# Refining a minibinder against protocadherin alpha-C2

The target was a cadherin domain of human protocadherin alpha-C2.

Target sequence: QLRYSVPEEQAPGALVGNVARALGLELRRLGPGCLRINHLGAPSPRYLELDLTSGALFVNERIDREALCEQRPRCLLSLEVLAHNPVAVSAVEVEILDINDNSPRF

Starting binder sequence: QKRRIRRLLRRLRRLIMRLDAAGPENLEPVEVDEGNDEGLGAGGLRSRSEQIMSRIVSMFMRMDDESPRMSRLIHMFARNYMMFRRTLARMQ

Computed backbone of the complex, before any changes:
């Protein structure tokens, strides 16, 4: 439902996107226990993490696209975000872009 | 704390399955601490399921040790709850 992309080989801390803002949550009201991430695949927890106080999804570890996805034409990581007060769940899909990929995306 | 979450999930599952199986006028009472709750119609069922799901999520988010299995289970029930809530809304 939410879709992001990030180039491979980004340093830890690189911003992917703000999930809380995308869900329409008030960032000023984010507190402990408002957000949780659920990784839908085994490699995702290594590479992506959610800052629970800001709602930012970020690169947790440098991503080697070839190691993760080999020769697949699209390299995707899937996860879900759980929100509390009110309860909501959103699917999130992150495409890992090849460093050589200069094609524009609309 | 995990045992308590699992107990609440079983309660929530029963509420969801009651609506799916019987329809609103055939709902059986939910086990409650505070007496006979036989009259759960669509509004009552929505309110009780919302309370239970919110409590489950609150307890889960306070856990220091995140089990991947527990996380997947909670997210699955939250998805089912969102579908269930849409069904209840259509009944009103």
């Amino acid at each position: 439902q939410l879709r992001y992309s990030v180039p491979e080989e980004q340093a830890p801390g690189a911003l992917v996107g703000n999930v809380a803002r995308a869900l329409g949550l008030e960032l000023r009201r984010l507190g402990p226990g408002c957000l949780r991430i659920n990784h839908l695949g085994a490699p995702s927890p290594r590479y992506l993490e959610l800052d629970l106080t800001s709602g930012a999804l970020f690169v947790n570890e440098r991503i080697d696209r070839e190691a993760l996805c080999e020769q697949r034409p699209r390299c995707l990581l899937s996860l879900e975000v759980l929100a509390h007060n009110p309860v909501a769940v959103s699917a999130v899909e992150v495409e890992i872009l090849d460093i050589n990929d200069n094609s524009p995306r609309f | 704390q995990k045992r308590r979450i699992r107990r609440l999930l079983r309660r929530l599952r029963r509420l969801i399955m009651r609506l799916d199986a019987a329809g609103p006028e055939n709902l059986e009472p939910v086990e409650v601490d505070e007496g006979n709750d036989e009259g759960l119609g669509a509004g009552g069922l929505r309110s009780r399921s919302e309370q239970i799901m919110s409590r489950i999520v609150s307890m889960f988010m306070r856990m220091d040790d995140e089990s991947p299995r527990m996380s997947r289970l909670i997210h699955m029930f939250a998805r089912n709850y969102m579908m269930f809530r849409r069904t209840l809304a259509r009944m009103q």

All structures and binding outcomes described here were computed, not measured.

## Step 1: Y81K/R85E

In the binder's third helix, Y81 rested against target V87, which R85 only grazed. The variant underperformed the starting design in silico and was dropped. It had no reliable pose, possibly because charged side chains are poor partners for valine.

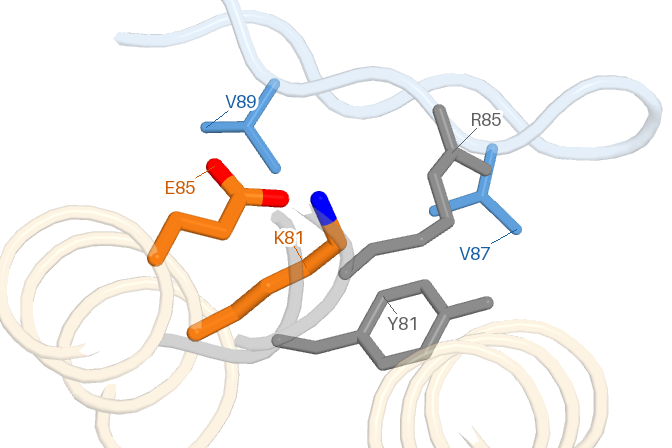
Y81K/R85E near target V87 and V89, with old side chains gray, new ones orange and target residues blue. These views use one predicted model apiece and draw its polar contacts as dashes; only those that persist from model to model count as bonds in the text.

## Step 2: N26D/M61Y

Binder N26, in a loop, had no lasting target contact. M61, in the second helix, lay against target G33–L35 and L82–H84 and made a backbone hydrogen bond to R36. Predicted binding was greatly improved, and both changes were carried forward.

Y61 hydrogen-bonded to the backbone of target C34, L82 and H84. The pose shifted: binder M53 and S54 lost contacts, while D65 gained a hydrogen bond to target R36, and S71 added bonds to target N38 and H39. This reseating may have mattered, though neither change was tested alone.

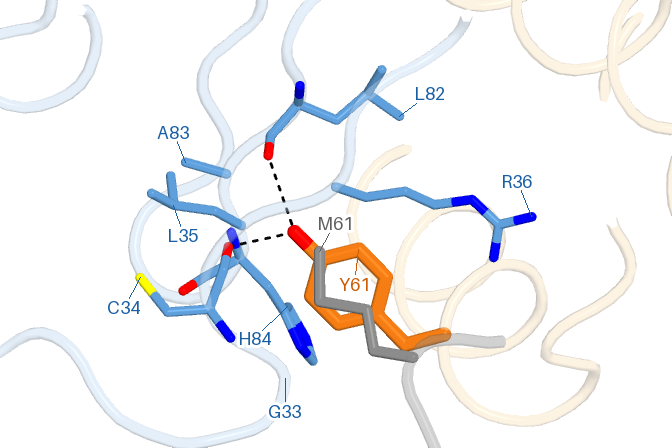
M61Y among target G33–R36 and L82–H84.

## Step 3: S47T/V57A

In the binder's second helix, S47 had no regular partner, while V57 touched target H84 and V87. Predicted binding was essentially unchanged, and neither change was kept. T47 remained unengaged, and A57 only brushed the valine's partners, suggesting that this packing had contributed little.

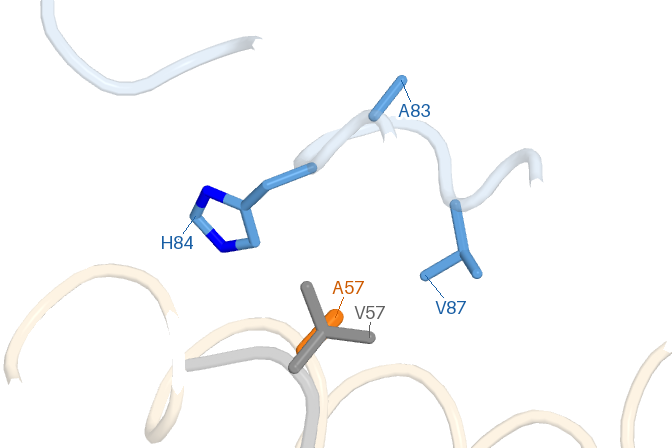
V57A beside target A83, H84 and V87.

## Step 4: F77G/Y81F

From the third helix, binder F77 covered target L82, V87 and V89, and Y81 covered target V87–V89. The modelled interface deteriorated sharply, and the pair was discarded. No dependable pose emerged. Glycine probably removed hydrophobic packing and loosened the helix, though losing the tyrosine hydroxyl may also have counted.

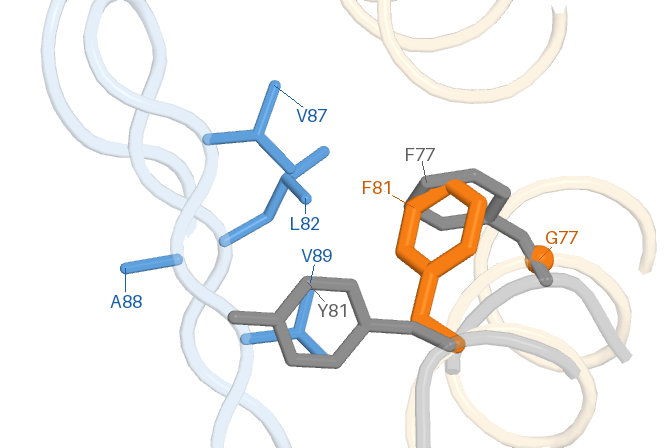
F77G/Y81F near target L82 and V87–V89.

## Step 5: I74Y/Y81F

Binder I74, also in the third helix, touched target R36, N38 and L82, while Y81 lay along target V87–V89. Predicted affinity was much lower, so the best design so far stood.

F81 kept its partners, but Y74 lost target L82 and hydrogen-bonded to R36. That arginine gained a salt bridge to binder D64 and lost its bond to the F60 backbone. The new polar contacts apparently did not repay the losses.

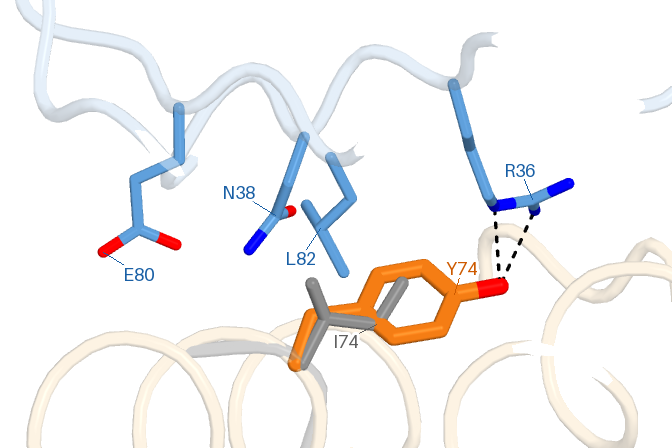
I74Y near target R36, N38, E80 and L82.

## Step 6: F60Y/F77N

Binder F60, in the second helix, touched target L82 and bonded through its backbone to R36. Binder F77 covered target L82, V87 and V89. The pair was computed to be strongly unfavorable and was dropped. The variant could not be placed reliably, perhaps because both changes brought polar groups to a hydrophobic patch.

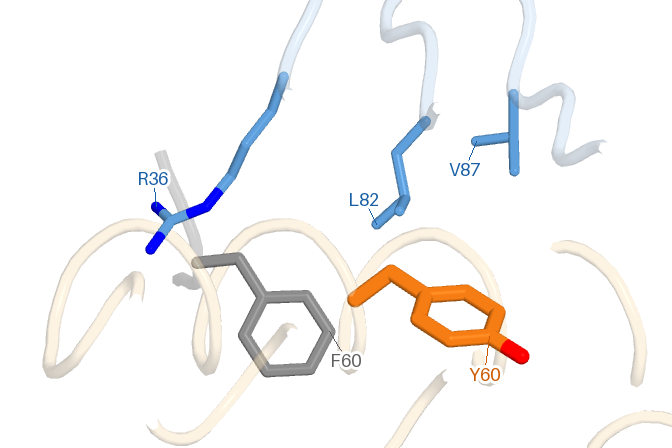
F60Y overlaid on the earlier pose, with target R36, L82 and V87.

## Step 7: E66M/S71A

Binder loop residue E66 grazed target R36, while S71, in the third helix, hydrogen-bonded to target N38 and H39. The variant performed about equally in silico and was not adopted. M66 skimmed target R36 and I37, and A71 retained only its backbone bond to target N38. The serine hydroxyl seemed dispensable, unless the methionine offset its loss.

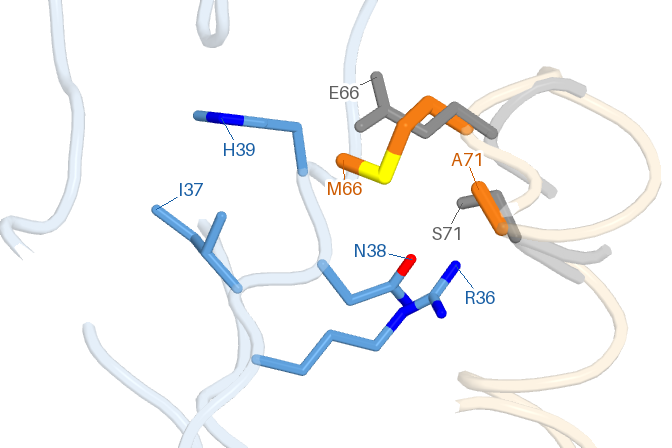
E66M/S71A beside target R36–H39.

## Step 8: H75Y/Y81F

In the third helix, binder H75 touched target L40 and hydrogen-bonded to E80, while Y81 covered target V87–V89. Predicted binding was greatly reduced, and both changes were discarded. Without a trustworthy pose, the cause remained uncertain, but tyrosine may have been too long for the histidine's site.

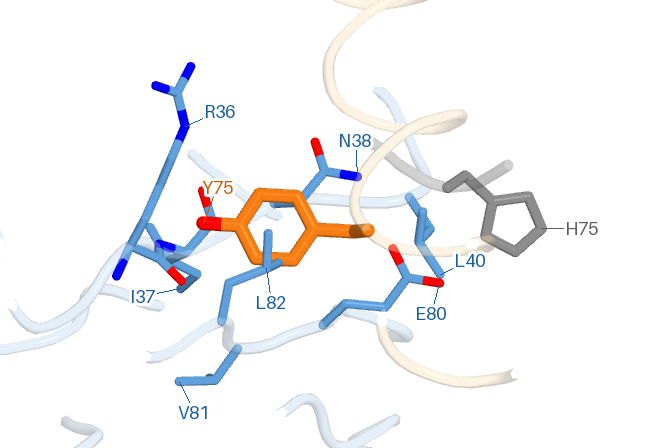
H75Y overlaid on the earlier pose, near target N38, L40, E80 and L82.

## Step 9: I74L/H75R

Binder I74 contacted target R36, N38 and L82, and its neighbor H75 engaged target L40 and E80. This variant underperformed in silico by a wide margin and was set aside.

L74 kept the same partners, but R75 made only glancing contacts and no hydrogen bond to target E80. Binder S71 lost its bond to target H39. These losses plausibly outweighed a new salt bridge from binder E66 to target R46.

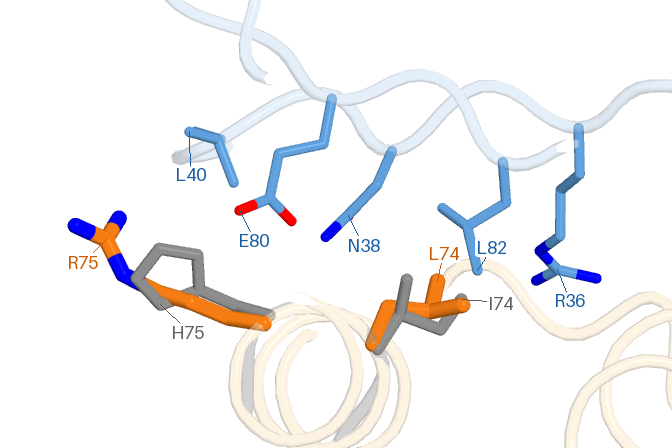
I74L/H75R near target R36, N38, L40, E80 and L82.

## Step 10: V57I/Y61M

Binder V57 touched target H84 and V87. Y61 lay against target G33–R36 and H84 and hydrogen-bonded to the target backbone. The modelled interface improved, making this the best design so far.

I57 additionally reached target L82 and A83, as did the restored M61, which gave up the tyrosine's hydrogen bonds. Binder M63 gained a backbone bond to target R36, although F60 and F77 shed some packing. Isoleucine and methionine probably filled this surface better together.

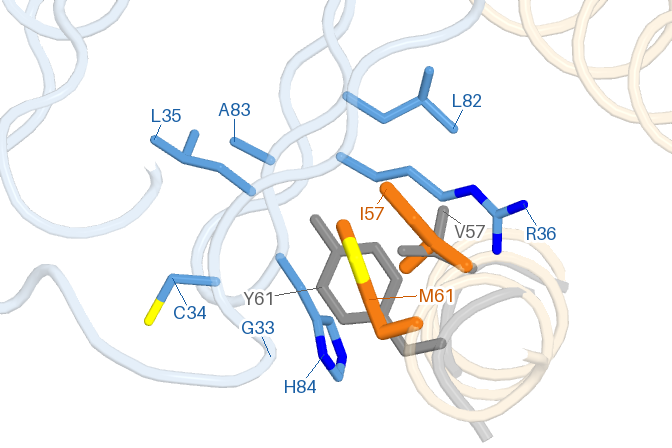
V57I/Y61M among target G33–R36 and L82–H84.

## Step 11: I57R/Y81I

Binder I57 sat against target L82–H84 and V87, and Y81 against target V87–V89. Predicted affinity was far lower, and neither change survived. No reliable pose was found. A charge on the largely nonpolar patch, loss of the aromatic ring, or both could have been responsible.

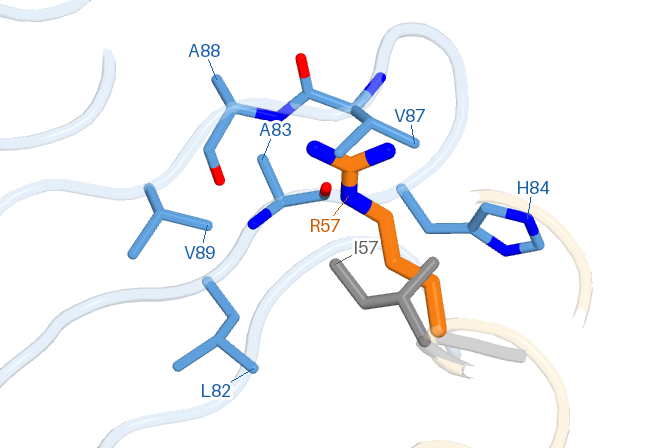
I57R overlaid on the earlier pose, with target L82–H84 and V87–V89.

## Step 12: H75R/A78G

Binder H75 engaged target L40 and E80, while A78, a helical turn away, grazed target E80 and V89. The changes were computed to be unfavorable and were dropped.

R75 touched target L40 but again made no bond to E80, and G78 only brushed target V89. Binder F77 lost target L82, although the second helix gained contacts. The missing hydrogen bond and glycine's flexibility were both plausible causes.

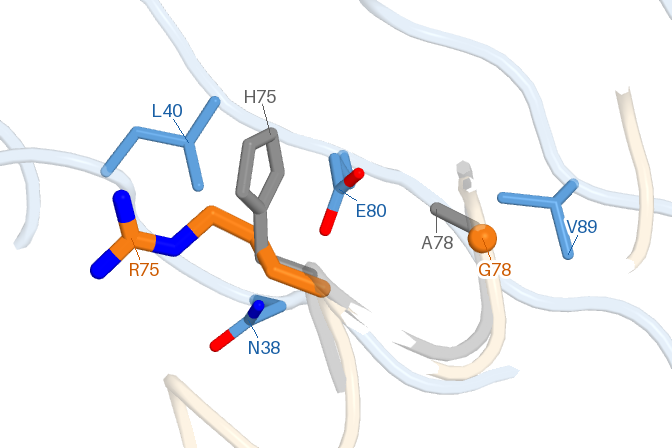
H75R/A78G near target N38, L40, E80 and V89.

## Step 13: I57Y/Y81W

Binder I57 covered target L82–H84 and V87, beside Y81 on target V87–V89. The modelled interface deteriorated greatly, and the pair was discarded.

Both new rings kept those partners and added hydrogen bonds to the target backbone, Y57 at G33 and C34, and W81 at V87. However, binder M61 lost target L35, L82 and A83, suggesting that the added bulk crowded it out.

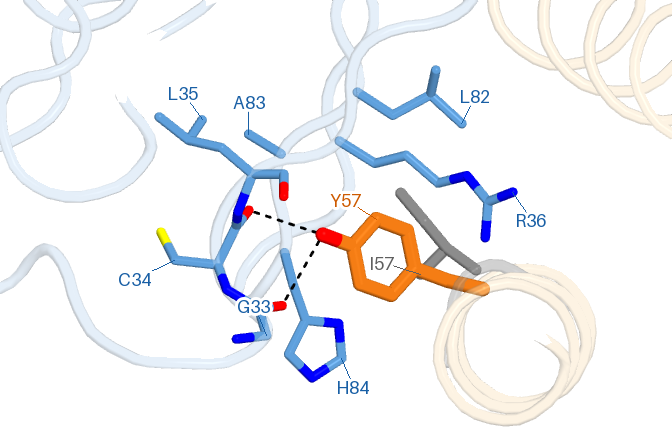
I57Y among target G33–R36 and L82–H84.

## Step 14: D65G/M82F

Binder loop residue D65 bonded through its backbone to target R36, and M82, in the third helix, touched target S90. Predicted binding was sharply reduced, so neither change was kept.

The binder adopted a different pose, with G65 disengaged and F82 against target P12, G13, E49 and F58. A looser loop or the new aromatic ring may have disfavored the earlier arrangement.

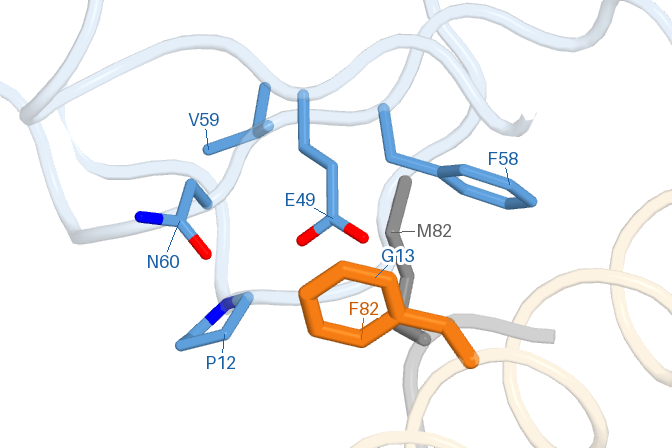
M82F near target P12, G13, E49 and F58, with the earlier binder overlaid on the new pose.

## Step 15: M63V/D65T

Both binder loop residues made backbone hydrogen bonds to target R36. The variant underperformed the best design so far in silico and was dropped. V63 kept its bond, but T65 merely grazed target R36, while binder S54 gained a bond to target H84. Beta-branched side chains may have altered the loop's shape.

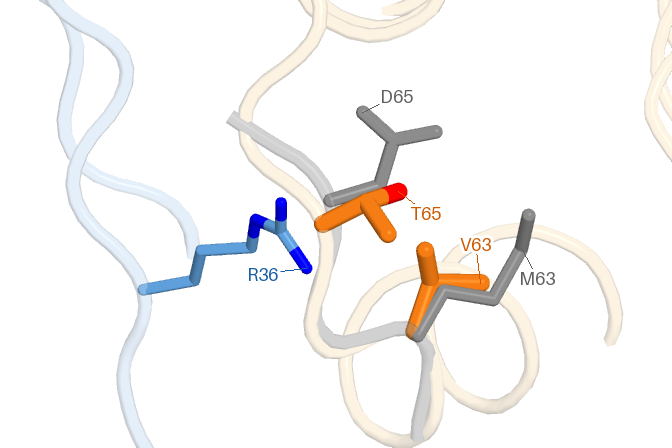
M63V/D65T beside target R36.

## Step 16: M61H/I74Q

Binder M61 spanned target G33–R36 and L82–H84, while I74 touched target R36, N38 and L82. Predicted affinity was lower, and the changes were not retained.

H61 hydrogen-bonded to the backbone of target G33, and Q74 to target R36 and N38, but neither reached L82. Among other shifts, binder M63 lost its bond to target R36. Polar bonds seemed a poor substitute for hydrophobic packing here.

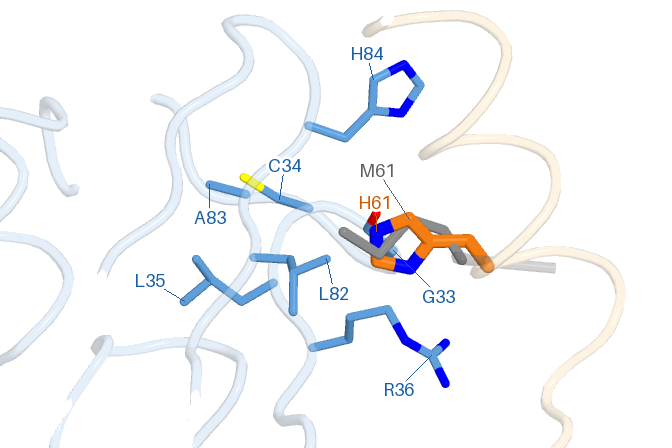
M61H among target G33–R36 and L82–H84.

## The final design

The best design overall came from step 10: QKRRIRRLLRRLRRLIMRLDAAGPEDLEPVEVDEGNDEGLGAGGLRSRSEQIMSRIISMFMRMDDESPRMSRLIHMFARNYMMFRRTLARMQ

It differed from the start by N26D/V57I, since M61Y had been reversed. Its predicted binding was greatly improved over the start, and its interface was modelled with confidence. Contacts did not explain any contribution from D26.

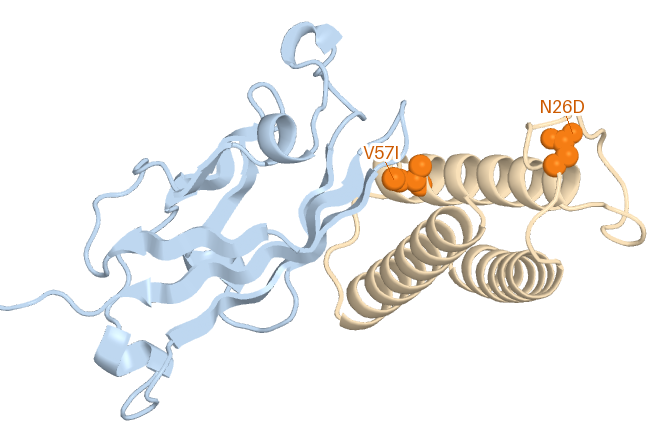
The final complex, with the target pale blue, the binder pale orange and side chains differing from the start as orange spheres.

## What this target wants

Because every step paired two changes, single-position preferences are inferences. The predictions favored hydrophobic coverage centered on target L82. Binder I57 and M61 worked well as an aliphatic pair, although tyrosine also fitted at 61 alongside V57. On the third helix, the predictions favored isoleucine at 74, aromatic F77 and Y81 over the target's L82 and V87–V89 patch, and M82 beside target S90.

The favored polar contacts ran from the backbones of binder F60, M63 and D65 to target R36, from binder S71 to target N38, and from a histidine at 75 to target E80. Binder positions 47, 66 and 71 appeared tolerant of the changes tried.

The predictions argued against glycine at the interface, arginine or tyrosine at 57 or 75, polar replacements at 74 or 77, and beta-branching in the loop facing target R36. Extra hydrogen bonds generally did not help when they came at the cost of hydrophobic packing.